# Mutating a nanobody against a peanut protein

Our target is the No apical meristem-associated C-terminal domain-containing protein from Arachis hypogaea.

Here is the target sequence: MSEDFSERKSSVVKKLSLMEDIKNVREKELMDREKEREMDMQILNADTSTMSEKRRALHEIACEKIIAKWFT

And here is the starting nanobody, numbered sequentially along the chain: QVQLQESGGGLVQAGGSLRLSCAASERLSDILGVGWFRQAPGREREFLAQIFRPHGRTYYAESVKDRTTISRDNAKNTVYLEMNNLNADDTGIYFCAAVRGIGGGRAEYFDYWGQGTQVTVSS

Backbone model:
Amino acid sequence: MSEDFSERKSSVVKKLSLMEDIKNVREKELMDREKEREMDMQILNADTSTMSEKRRALHEIACEKIIAKWFT
Amino acid sequence: QVQLQESGGGLVQAGGSLRLSCAASERLSDILGVGWFRQAPGREREFLAQIFRPHGRTYYAESVKDRTTISRDNAKNTVYLEMNNLNADDTGIYFCAAVRGIGGGRAEYFDYWGQGTQVTVSS
Repeated sequence: MSEDFSERKSSVVKKLSLMEDIKNVREKELMDREKEREMDMQILNADTSTMSEKRRALHEIACEKIIAKWFT
Repeated sequence: QVQLQESGGGLVQAGGSLRLSCAASERLSDILGVGWFRQAPGREREFLAQIFRPHGRTYYAESVKDRTTISRDNAKNTVYLEMNNLNADDTGIYFCAAVRGIGGGRAEYFDYWGQGTQVTVSS
């Protein structure tokens, strides 16, 4: 009787721990996507009128890589 | 809030071309991108083309890229769609749409939509 209750209680604790781990992974994945989106937005919104020709060319490559993600 | 007005639709002969305009209520420099979609009755909106503010980068749906051109005139706050060699399958309502934030290629990314302009291709 006590071992049976202990085994069921241990199983519930393991299940709750797994659910918490899944939640934490999902939360980190959402945070990472938001951070990437914010960085992408900063690049896409940069004022190119004050950039040198070389910097503008590098900026164009960066923008192209970002945009390509939306079409794959 | 961006308002978009399409023009240039109507009846076109098969094998002909269309040229649509999309006038924006805000400067194109304040909008990430403008895209064109079309919709035939009973079908989902189909992405055609998008032009992005940074460097004027363009992107086309594979199905139409060989006969389609998207362009812009920043001074007129207008984006254009040209499509050649039209056929009956090109009949539908053509919409322009704007993305202020981020994204492209799919309707769910577009924040603002025009009313649409009918294009009808006759044989």

Every structure and effect we discuss is computed rather than measured, and comes from comparing how a structure prediction model rates the interfaces.

## Glutamine in place of Arg57

We begin in the binder's CDR2 with glutamine in place of Arg57, and predicted binding is stronger. Arginine lies against the target's Glu64 and Ile67 and forms a salt bridge with Glu64. Glutamine keeps both neighbours but gives up the bridge, so the charge pair appears dispensable. This mutant becomes the best design so far.

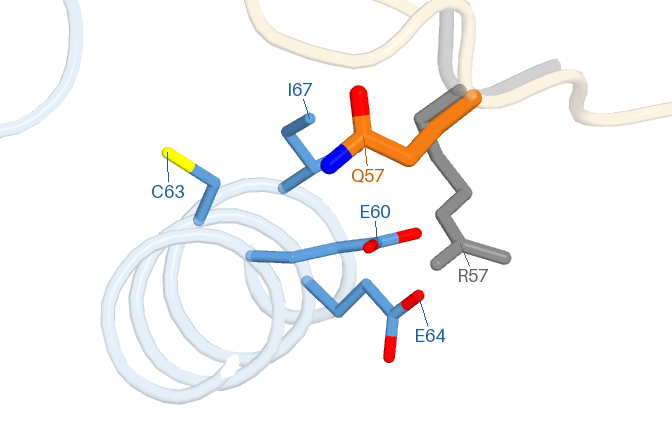
Glutamine (orange) in place of Arg57 (gray), with target residues Glu60, Cys63, Glu64 and Ile67 in blue. Each close-up shows one of several predicted models, with close polar atoms joined by dashes; only those that persist from model to model count as bonds in the text.

## Lysine in place of Tyr59, leucine in place of Gly104

Keeping Gln57, we put lysine in place of Tyr59 and leucine in place of Gly104. Predicted affinity is far lower. Tyr59, in CDR2, covers the target's Ile67 and Phe71, while Gly104, in CDR3, grazes its Trp70 and Phe71. The mutant cannot be placed reliably. Either the charge or the added bulk could be responsible, and we keep neither.

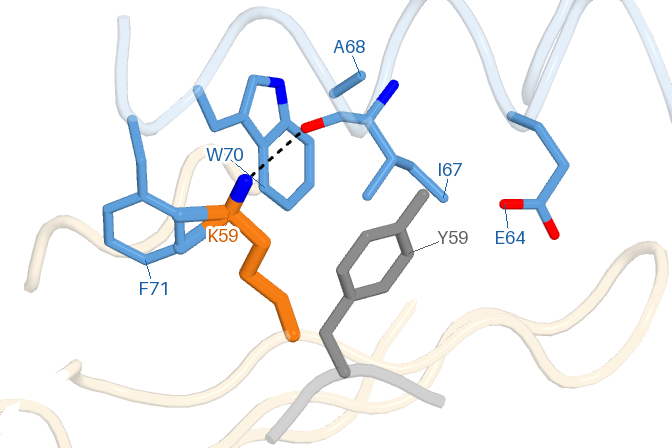
Lysine in place of Tyr59, near the target's Ile67, Trp70 and Phe71.

## Arginine in place of Gly105

Arginine in place of Gly105, in CDR3, is predicted to weaken binding greatly. Glycine only brushes the target's Phe71, whereas arginine rests against it. Elsewhere, binder His55 gains packing against target His59, and binder Ile102 loses target Met41. Perhaps accommodating arginine shifts the loop, so we stay with glycine.

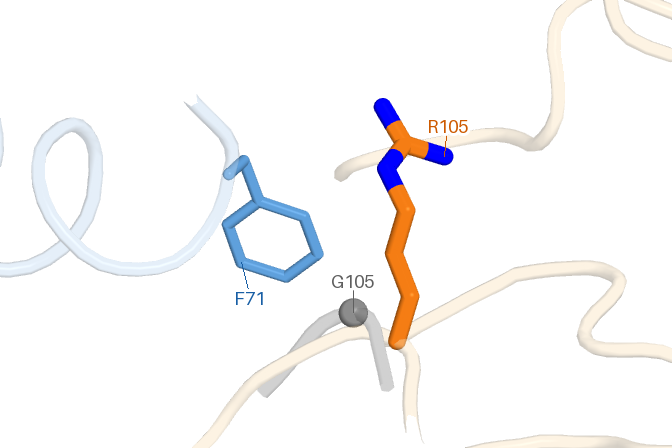
Arginine in place of Gly105, beside the target's Phe71.

## Tryptophan in place of Gln50

With tryptophan in place of Gln50, the predicted effect is strongly negative. This CDR2 glutamine hardly reaches the target's Phe71, and you might imagine a large ring closing the gap. Yet no trustworthy complex emerges, possibly because tryptophan lacks room. Gln50 stays.

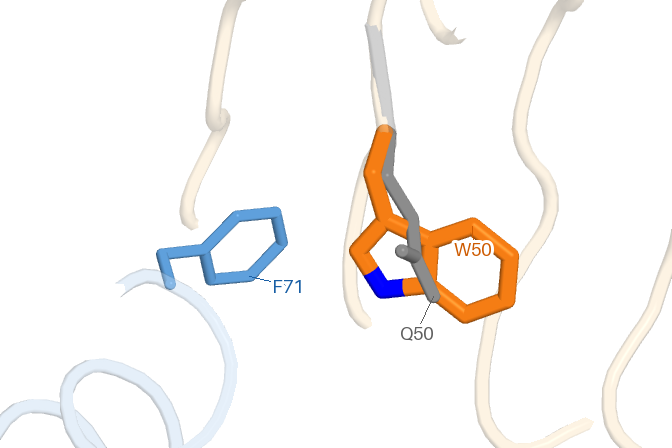
Tryptophan in place of Gln50, overlaid on the earlier design's pose near the target's Phe71.

## Leucine in place of Pro54, lysine in place of Gly105

Now we pair leucine in place of Pro54 with lysine in place of Gly105, and predicted binding is much weaker. The CDR2 proline sits against the target's Leu44 and Cys63, and the glycine skims its Phe71. With both loops changed and the mutant's position uncertain, we cannot divide the blame. Both mutations are dropped.

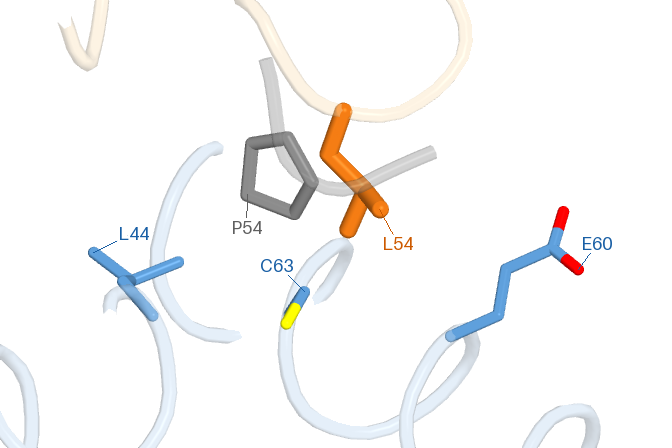
Leucine in place of Pro54, with the target's Leu44, Glu60 and Cys63.

## Tyrosine in place of Leu32

Over in CDR1, tyrosine in place of Leu32 is predicted to be very damaging. Both side chains touch the target's Leu44 and Trp70. However, binder Arg53 loses its hydrogen bond to the backbone of Leu44, even as binder His55 gains packing against the target's Arg56 and His59. The larger ring may unsettle neighbouring CDR2, and we retain leucine.

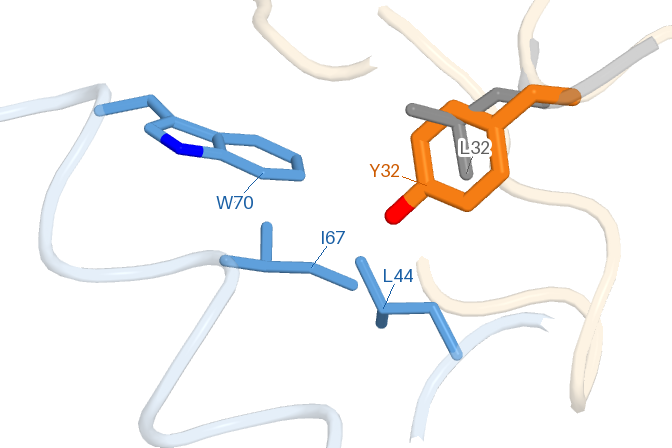
Tyrosine in place of Leu32, with the target's Leu44, Ile67 and Trp70.

## Serine in place of Gly103

What about serine in place of Gly103? Predicted affinity is far lower. This CDR3 glycine makes only glancing contact with the target's Trp70, yet the mutant has no dependable placement. The loop may need a backbone shape or a close approach that glycine allows, so glycine remains.

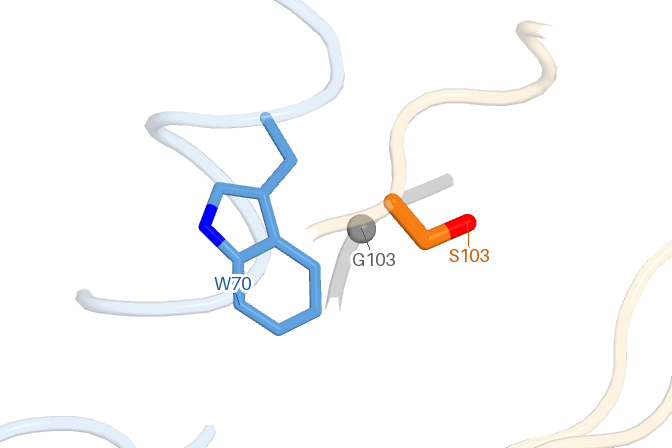
Serine in place of Gly103, beside the target's Trp70.

## Arginine in place of Gly103, serine in place of Gly105

Together, arginine in place of Gly103 and serine in place of Gly105 are predicted to weaken binding severely. The glycines lie at the fringes of the target's Trp70 and Phe71, respectively, and without them the binding arrangement is unresolved. That again suggests a loop with little tolerance for side chains here, and we discard the pair.

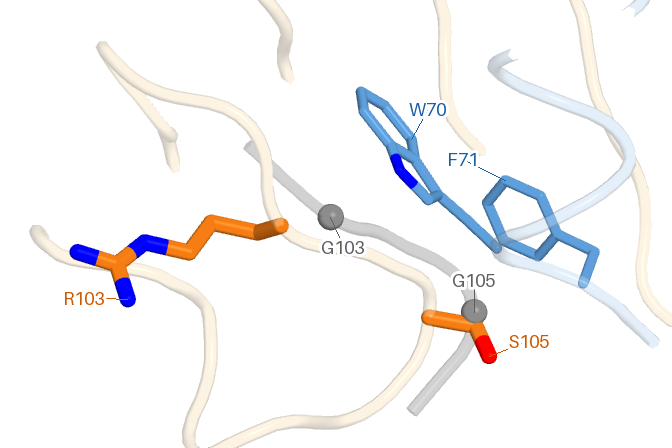
Arginine in place of Gly103 and serine in place of Gly105, near the target's Trp70 and Phe71.

## Tyrosine in place of Phe52, threonine in place of Gly103

This mutant has tyrosine in place of Phe52 and threonine in place of Gly103, and its predicted binding is much weaker. Phe52, in CDR2, nestles among the target's Ile67, Trp70 and Phe71. A hydroxyl might suit that greasy patch poorly, but replacing Gly103 could explain the loss by itself. We have no reliable structure to consult, and keep neither mutation.

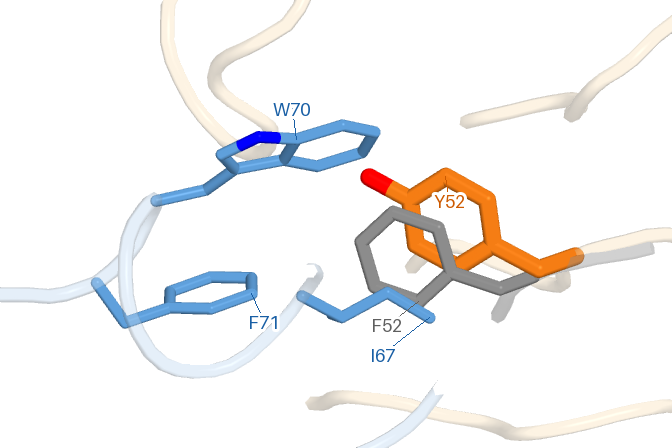
Tyrosine in place of Phe52, with the target's Ile67, Trp70 and Phe71.

## Alanine in place of Pro54

Alanine in place of Pro54 has a large negative predicted effect. Proline touches the target's Leu44 and Cys63, while the alanine mutant cannot be positioned with confidence. Proline's ring also restricts the backbone, so it plausibly holds CDR2 in shape. We leave it in.

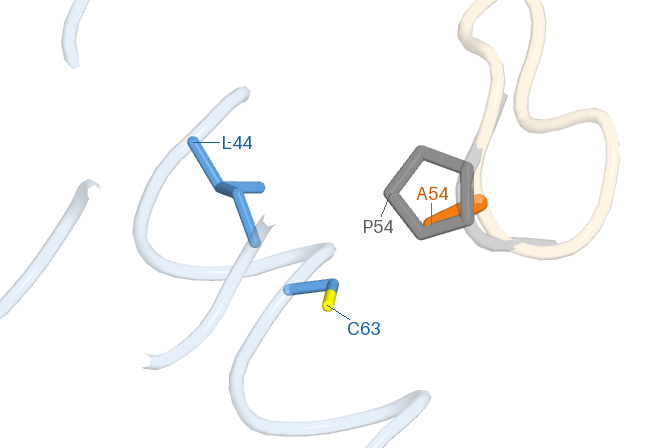
Alanine in place of Pro54, overlaid on the earlier design's pose near the target's Leu44 and Cys63.

## Histidine in place of Tyr59

Next, histidine in place of the binder's Tyr59 is predicted to be highly damaging. Tyrosine lies across the target's Ile67 and Phe71, and where histidine would sit is unclear. Its smaller, more polar ring is probably a poorer partner for these hydrophobic residues, and we set it aside.

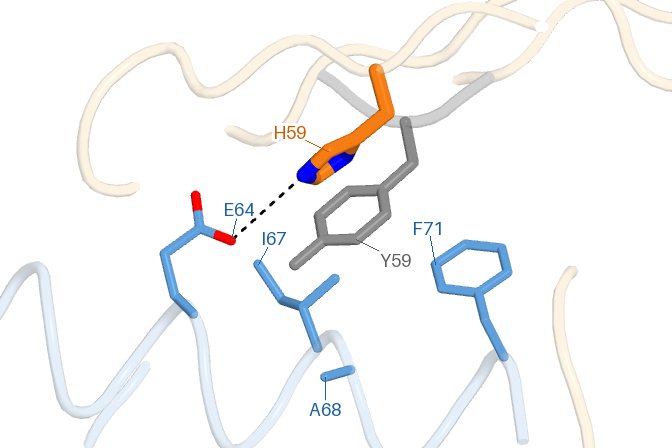
Histidine in place of Tyr59, with the target's Glu64, Ile67, Ala68 and Phe71.

## Leucine in place of Phe52

With leucine in place of Phe52, predicted affinity is much lower. Phenylalanine meets the target's Ile67, Trp70 and Phe71 at once, and leucine yields no convincing complex. Hydrophobicity alone seems insufficient here: the broad, flat ring may matter against two aromatic partners. Phe52 stays.

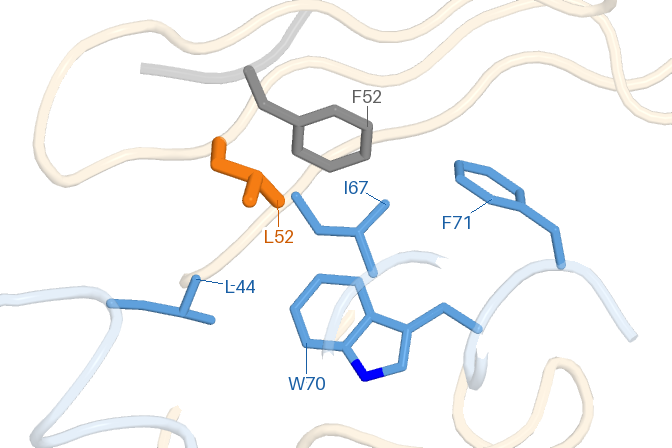
Leucine in place of Phe52, with the target's Leu44, Ile67, Trp70 and Phe71.

## Tyrosine in place of Ile102

Back in CDR3, tyrosine in place of Ile102 is predicted to strengthen binding. Isoleucine contacts the target's Arg37, Met41 and Trp70. Tyrosine preserves all that and also reaches target Asp40, packing against it and forming a hydrogen bond. A ring with a polar tip seems well matched to this partly greasy, partly charged surface. Tyr102 joins Gln57 in the best design so far.

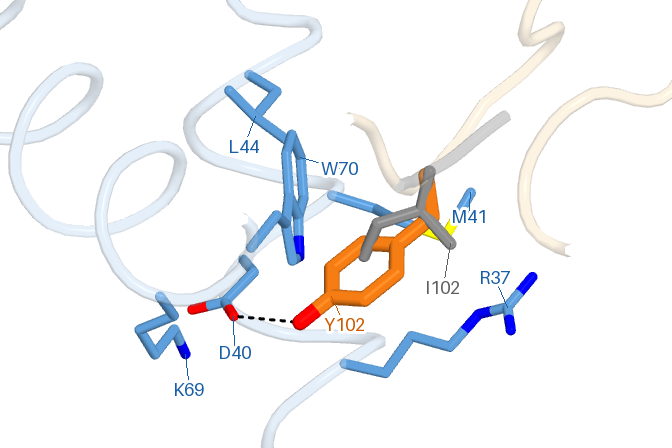
Tyrosine in place of Ile102, with the target's Arg37, Asp40, Met41 and Trp70.

## Arginine in place of Gly105

On this new background we try arginine in place of Gly105, and predicted binding is far weaker. Arginine again turns a faint touch on the target's Phe71 into real packing. Meanwhile, binder Leu32 picks up target Met41, and binder Gln57 trades target Ile67 for Glu64. These shifts do not clearly explain so large a loss. We keep glycine.

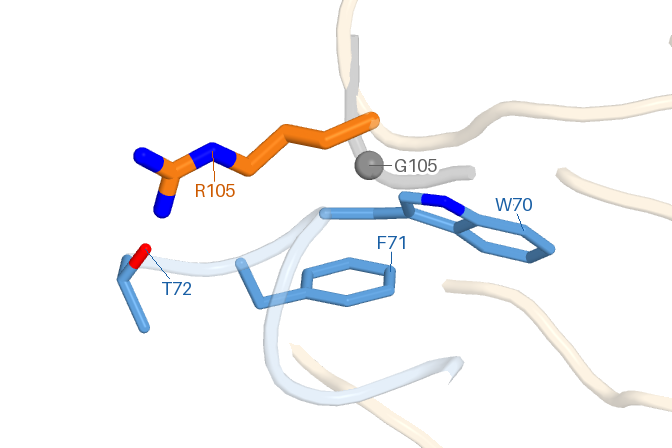
Arginine in place of Gly105, near the target's Trp70, Phe71 and Thr72.

## Serine in place of Gly103

We also revisit serine in place of Gly103, and the predicted effect is sharply negative. Glycine just grazes the target's Trp70, and serine once more leaves the nanobody's position in doubt. Tyr102 apparently does not relax the need for this glycine, so we retain it.

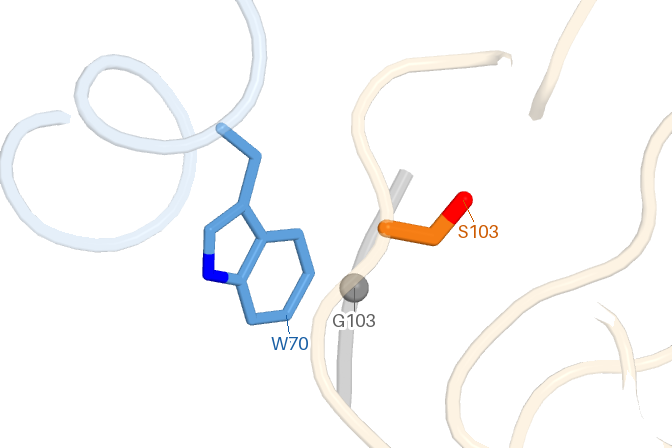
Serine in place of Gly103, next to the target's Trp70.

## Glycine in place of Tyr59, alanine in place of Gly105

Combining glycine in place of Tyr59 with alanine in place of Gly105 gives much lower predicted affinity. One mutation removes the side chain covering the target's Ile67 and Phe71, and the other adds a methyl group at the edge of Phe71. Either could hurt, and the modelled complex is too uncertain to tell us which. Neither goes forward.

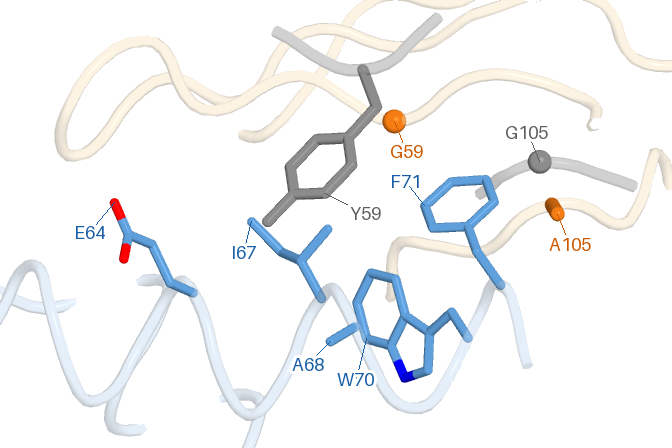
Glycine in place of Tyr59 and alanine in place of Gly105, with the target's Ile67, Trp70 and Phe71.

## Isoleucine in place of Gln57 and of Tyr59

Putting isoleucine in place of both Gln57 and Tyr59 is predicted to be advantageous. In the best design so far, Gln57 rests only on the target's Ile67, whereas Ile57 also reaches its Cys63 and Glu64. Ile59 preserves tyrosine's contacts with target Ile67 and Phe71. Elsewhere, binder Pro54 loses target Leu44, and binder His55 loses target Cys63. Better hydrophobic coverage along this helix may outweigh those losses, though we cannot credit either isoleucine alone. We keep both.

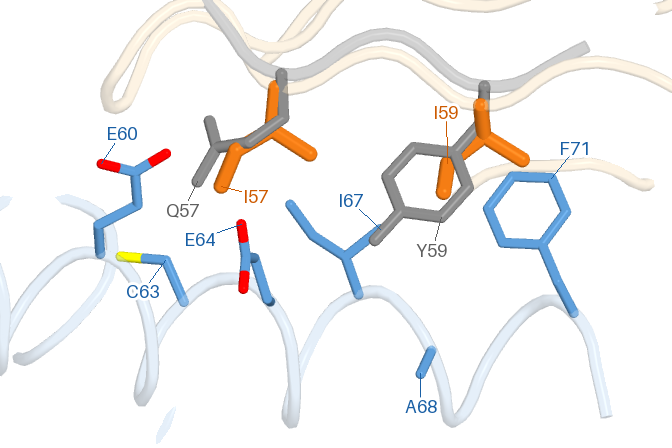
Isoleucine in place of Gln57 and of Tyr59, with the target's Cys63, Glu64, Ile67 and Phe71.

## The resulting design and what this target wants

The best design overall carries isoleucine in place of Arg57, isoleucine in place of Tyr59 and tyrosine in place of Ile102. Its predicted binding is far stronger than the starting nanobody's, and its interface is modelled with confidence.

Here is its sequence: QVQLQESGGGLVQAGGSLRLSCAASERLSDILGVGWFRQAPGREREFLAQIFRPHGITIYAESVKDRTTISRDNAKNTVYLEMNNLNADDTGIYFCAAVRGYGGGRAEYFDYWGQGTQVTVSS

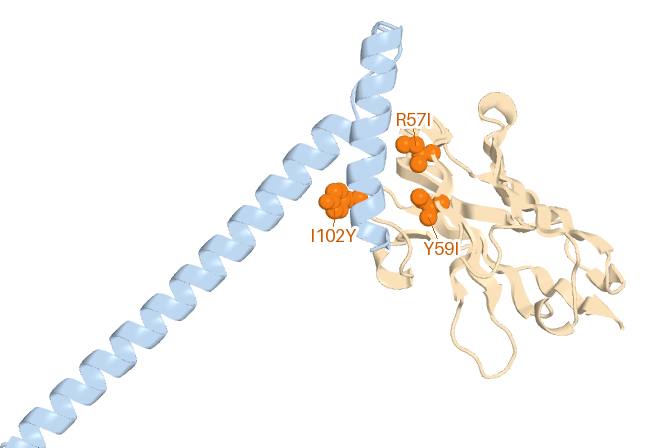
The whole final complex, with the target in pale blue, the binder in pale orange and the side chains that differ from the start as orange spheres.

So what should you take away? The predictions favor hydrophobic cover for the target's helical patch of Leu44, Ile67, Trp70 and Phe71. The binder supplies it through the ring of Phe52, flanked by Leu32 and the framework's Phe47, which we leave untested. At binder positions 57 and 59, a pair of isoleucines is favored, and a salt bridge to target Glu64 appears unnecessary.

Around that core, the predictions favor tyrosine at binder position 102, where it can hydrogen bond to target Asp40, and proline at position 54, against target Cys63. Binder Arg53 hydrogen bonds to the target's Asn45 and Leu44 backbone, and binder His55 to the target's His59 and Glu60 backbone, although no mutant tests either residue.

As for what to avoid in the binder, the predictions argue against bulky rings at 32 and 50, leucine at 52, histidine at 59, and replacing Pro54, Gly103 or Gly105. Gly104 may be similarly sensitive, but it changes only in a double mutant. Those CDR3 glycines scarcely touch the target, and yet the predictions consistently favor leaving them alone.